Engineer: A glutamate on the target, General stress protein 26 from Alphaproteobacteria, meets both helices of an 80-residue minibinder.

The target sequence: MLEARTETQSTDVAQLLAGAARTIEKVRYCWLVTTTPEGHTRARPMGRLLHDPDEDDWRIRFVTDGRSRKTADLAHDGTVSLVFQHDPSDAYVAVSGRAVLRAEESEVRRRWKNAYEAYFPTEQDRAHAAFLELDVEAMELWIRGVTPEPFGLAPTVLKRQPGGRWHLVPLLSR

The starting binder: MKTIPEKTDDEIEEMIKEGMKDHMETMPDYTNEEALRHASRFLNRLVTIEAIVVSEKEAKEYAKKQFKRIKRIYDKLKKQ

How do they fit together?

Analyst: All structures and outcomes here are computed predictions, with no binding measured. That glutamate, Glu25, touches the binder's His23 on helix 1 and His38, Phe42 and Arg45 on helix 2. Farther along, helix 2 meets the target's Ala14, Leu17, Ala18, Asp57 and Trp58.

Engineer: Each round mutates the baseline, the best binder so far. What happens to binding with arginine in place of Thr48?

Analyst: Binding is predicted to improve. The threonine, on helix 2, hydrogen-bonds to target Asp57. Arginine lies against that aspartate and forms a salt bridge, so charge pairing probably explains the gain. Arg48 joins the baseline.

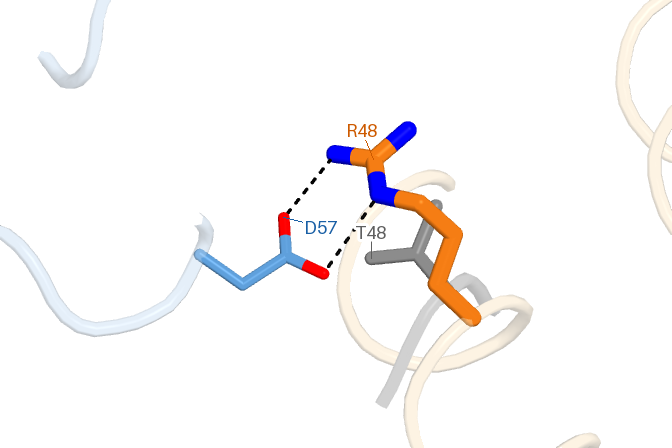
Arginine in place of Thr48 beside target Asp57, with the old side chain gray, the new one orange and target residues blue. Only one of the repeated predictions is pictured each time, with dashes for its possible hydrogen bonds; a bond that most other predictions lack is treated as absent in the text.

Engineer: Are tryptophan in place of Leu46 and threonine in place of Val53 expected to enhance or reduce affinity?

Analyst: They are expected to reduce it sharply, leaving no reliable binding pose. Both sit on helix 2, where Leu46 rests on target Ala18 and Arg22, while Val53 only grazes the target near Ala14. Tryptophan may be too bulky, but neither mutation is isolated.

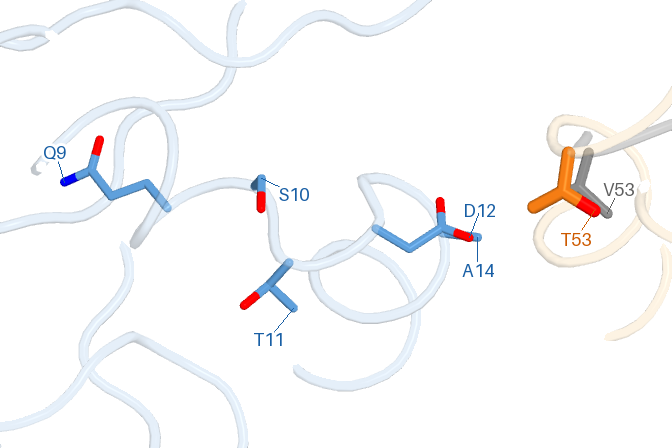
Threonine in place of Val53, with target Gln9, Ser10, Thr11, Asp12 and Ala14.

Engineer: Tell me whether tyrosine in place of Arg45 improves affinity.

Analyst: No, predicted affinity drops steeply. Arg45 lies against target His51 and Asp57, and the variant has no dependable placement. A rigid, neutral ring probably suits this acidic neighborhood less than a flexible, positive side chain.

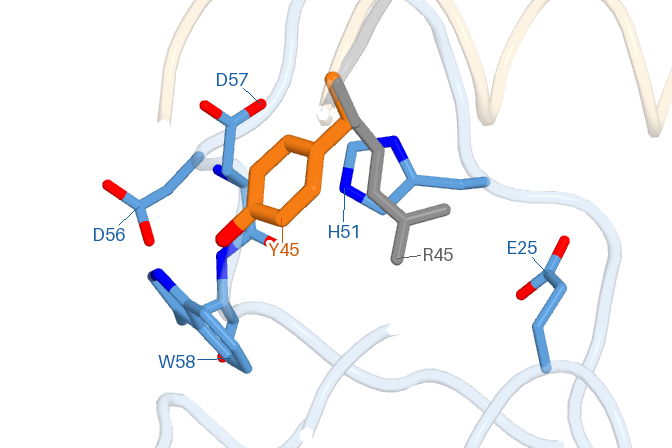
Tyrosine in place of Arg45, overlaid on the baseline pose, with target Glu25, His51, Asp56, Asp57 and Trp58.

Engineer: What happens with glycine in place of Arg48?

Analyst: Predicted binding deteriorates badly, and the pose becomes uncertain. Glycine has no side chain to pair with target Asp57, and its flexibility may also loosen helix 2.

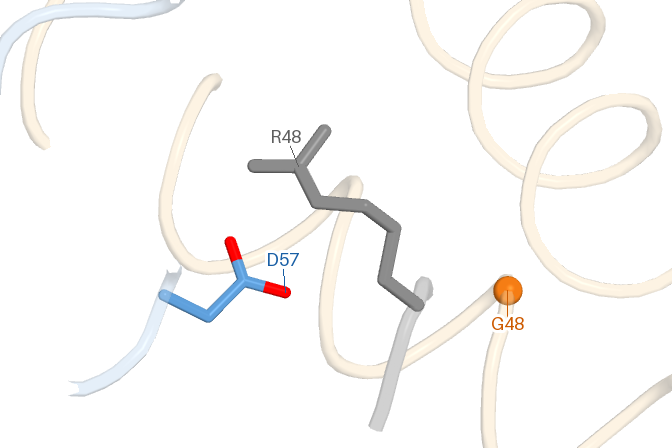
Glycine in place of Arg48, overlaid on the baseline pose, with target Asp57.

Engineer: Should glutamine in place of Thr26, with tyrosine in place of Met27, enhance or reduce affinity?

Analyst: They are expected to enhance it greatly. At the end of helix 1, glutamine keeps threonine's contacts with target Lys26 and Arg28 and adds hydrogen bonds to the target backbone at Glu25 and Arg28. In the adjoining loop, methionine only brushes target Arg48, whereas tyrosine hydrogen-bonds to that residue's backbone and leans on target Arg28 and Leu50. Reaching the backbone plausibly helps, though the credit cannot be divided. Both enter the baseline.

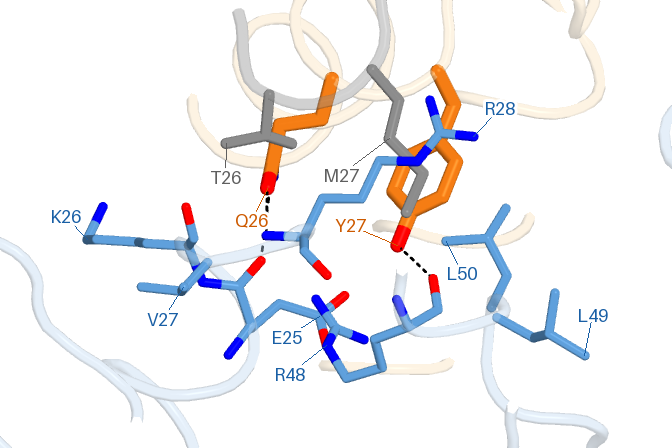
Glutamine in place of Thr26 and tyrosine in place of Met27, with target Glu25, Lys26, Arg28, Arg48 and Leu50.

Engineer: Do lysine in place of Leu46 and leucine in place of the binder's Arg48 improve affinity?

Analyst: No, computed affinity falls heavily, and no convincing pose emerges. Leucine cannot form the salt bridge to target Asp57, and lysine puts a positive charge where Leu46 meets target Ala18 and Arg22. Either could be responsible.

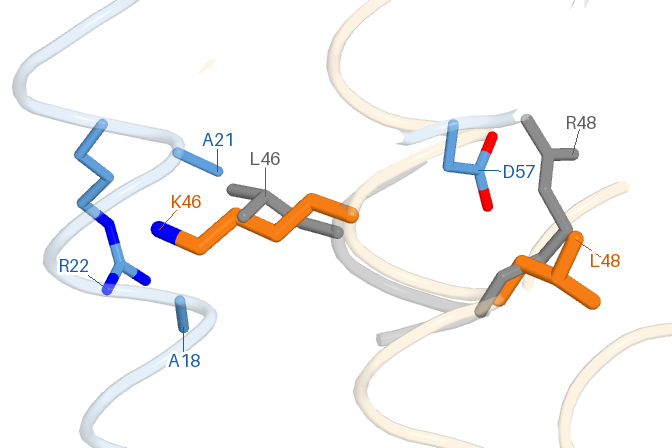
Lysine in place of Leu46 and leucine in place of Arg48, overlaid on the baseline pose, with target Ala18, Ala21, Arg22 and Asp57.

Engineer: What happens when the binder carries aspartate in place of Glu18 and threonine in place of Val54?

Analyst: Modelled binding deteriorates. Position 18, on helix 1, has no lasting target contact either way, and loop position 54 loses only a faint touch on target Thr8. Contacts disappear elsewhere, including binder His23 with target Leu50, but nothing at the mutated sites explains why.

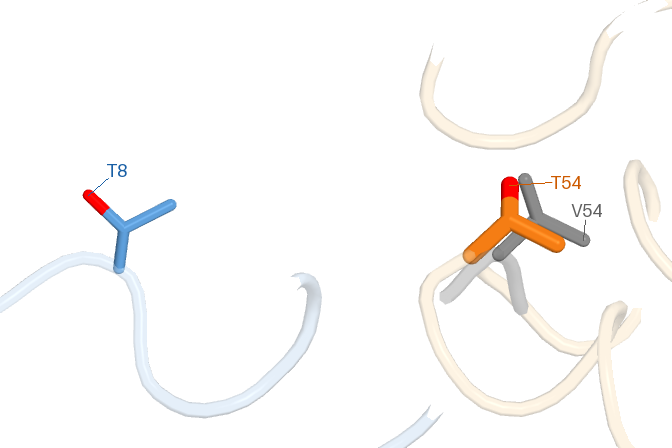
Threonine in place of Val54, with target Thr8.

Engineer: Is isoleucine in place of Tyr30 expected to be enhancing or reducing?

Analyst: It is expected to be neither. The loop tyrosine rests on target Leu50 and Ala115, while isoleucine scarcely reaches Leu50. A new hydrogen bond from binder Gln26 to target Arg48 may compensate. The baseline keeps Tyr30.

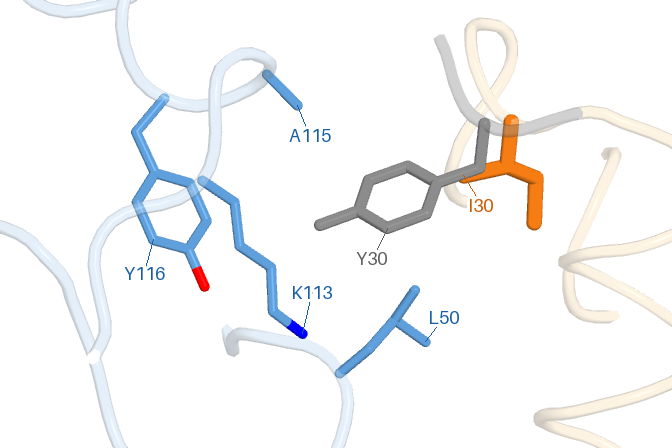
Isoleucine in place of Tyr30, with target Leu50, Lys113, Ala115 and Tyr116.

Engineer: Tell me whether serine in place of His23 improves affinity.

Analyst: No, predicted affinity drops sharply. Histidine sits against target Leu50, but the small serine holds no stable contact. The binder shifts, and its Tyr27 and Tyr30 lose Leu50 too, suggesting that His23 helps seat this whole region.

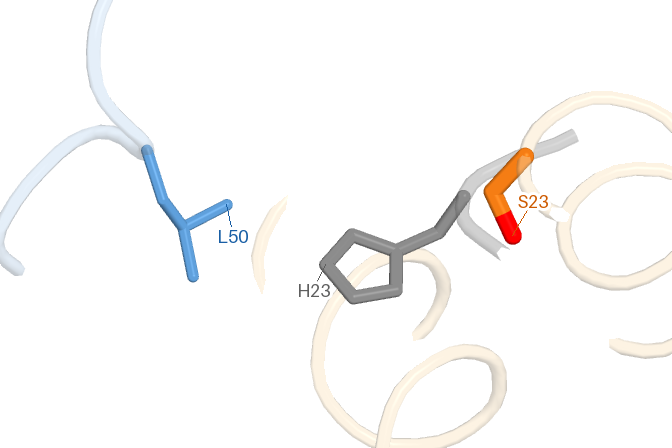
Serine in place of His23, with target Leu50.

Engineer: How does binding respond to alanine in place of Ile52?

Analyst: It is predicted to stay level. Ile52, late in helix 2, contacts target Gln9, Val13 and Ala14. Alanine gives those up, but binder Val53 takes over Val13 and Ala14, perhaps covering the loss. Ile52 stays.

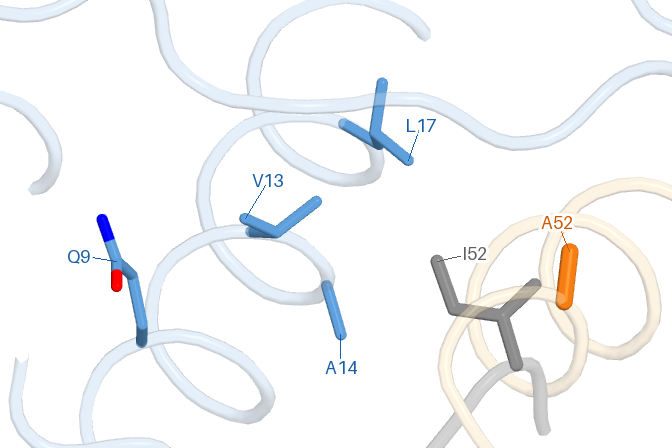
Alanine in place of Ile52, with target Gln9, Val13, Ala14 and Leu17.

Engineer: Would leucine in place of Ile52, with alanine in place of Val53, enhance or reduce affinity?

Analyst: The pair is expected to reduce it. Leucine loses isoleucine's contacts and only skims target Leu17, Arg165 and Trp166, while alanine loses valine's hold on target Thr11. With position 53 shortened, there may be no neighbor able to compensate.

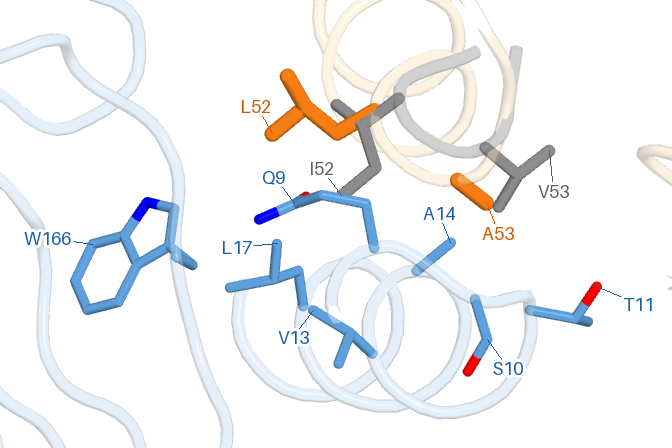
Leucine in place of Ile52 and alanine in place of Val53, with target Gln9, Thr11, Val13, Ala14, Leu17 and Trp166.

Engineer: Does tyrosine in place of Phe42 improve affinity?

Analyst: No, modelled affinity is far lower. Phenylalanine lies across target Ala21, Arg22 and Glu25, and tyrosine loses Ala21. Its added hydroxyl probably fits poorly against that helix.

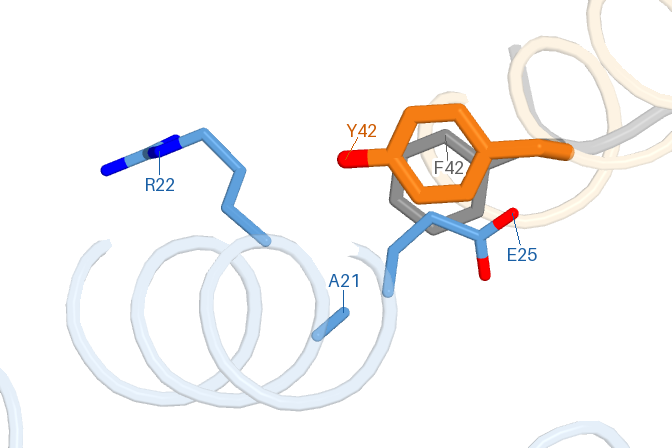
Tyrosine in place of Phe42, with target Ala21, Arg22 and Glu25.

Engineer: What happens with glutamate in place of Arg45?

Analyst: Predicted binding deteriorates severely, with no trustworthy pose. Arginine forms a salt bridge with target Glu25 and touches His51 and Asp57. Both acids would likely repel glutamate. Together with the tyrosine result, this suggests the position needs positive charge.

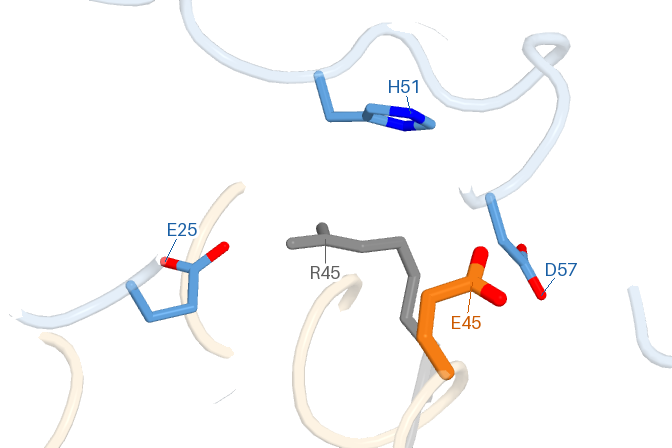
Glutamate in place of Arg45, with target Glu25, His51 and Asp57.

Engineer: Is leucine in place of His23 expected to enhance or reduce affinity?

Analyst: It is expected to reduce it, though less than serine does. Leucine preserves the contact with target Leu50, so bulk seems to do part of the job. Histidine's shape or its polarity near target Glu25 may supply the rest.

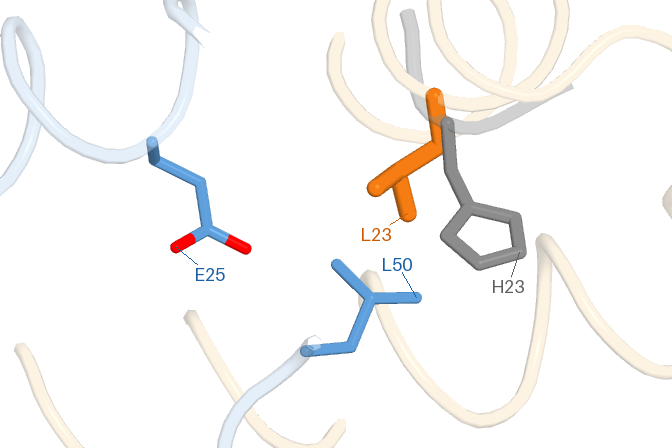
Leucine in place of His23, with target Glu25 and Leu50.

Engineer: Tell me whether lysine in place of Val54 improves affinity.

Analyst: Yes, predicted affinity improves. Valine grazes target Thr8, and lysine has no persistent partner. Elsewhere, binder Tyr27 and Asp29 gain packing against target Arg48 and Ala115, respectively, while binder Asp22 loses its salt bridge to target Lys26. These contacts do not clearly explain the gain. Lys54 is kept.

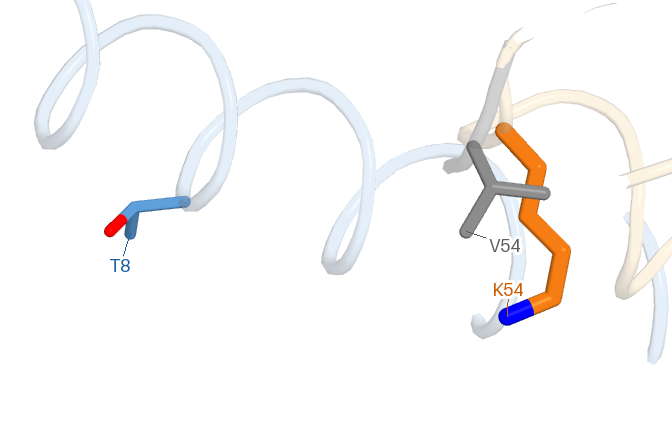
Lysine in place of Val54, with target Thr8.

Engineer: Which design is best overall?

Analyst: The one carrying Gln26, Tyr27, Arg48 and Lys54, predicted to bind far better than the start.

Its sequence: MKTIPEKTDDEIEEMIKEGMKDHMEQYPDYTNEEALRHASRFLNRLVRIEAIVKSEKEAKEYAKKQFKRIKRIYDKLKKQ

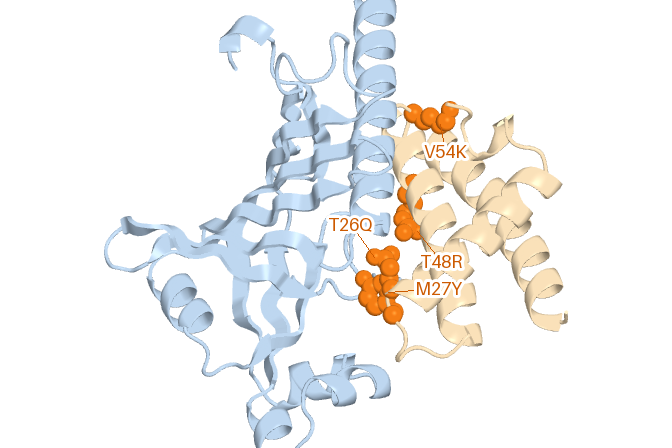
The whole final complex, with the target pale blue, the binder pale orange and side chains that differ from the start as orange spheres.

Engineer: What does this target want from a binder?

Analyst: On helix 2, the predictions favor arginines at 45 and 48 facing the target's acidic Glu25 and Asp57, and phenylalanine at 42 against the target helix. Less certainly, they favor leucine at 46 and some nonpolar bulk across 52 and 53. On helix 1 and the following loop, they favor histidine at 23 against target Leu50, and the pair Gln26 and Tyr27, which hydrogen-bond to the target backbone. Lysine is preferred at 54 for unclear reasons, while isoleucine at 30 and alanine at 52 are tolerated. They argue against removing either arginine's charge, shrinking residue 23 or adding a hydroxyl to Phe42.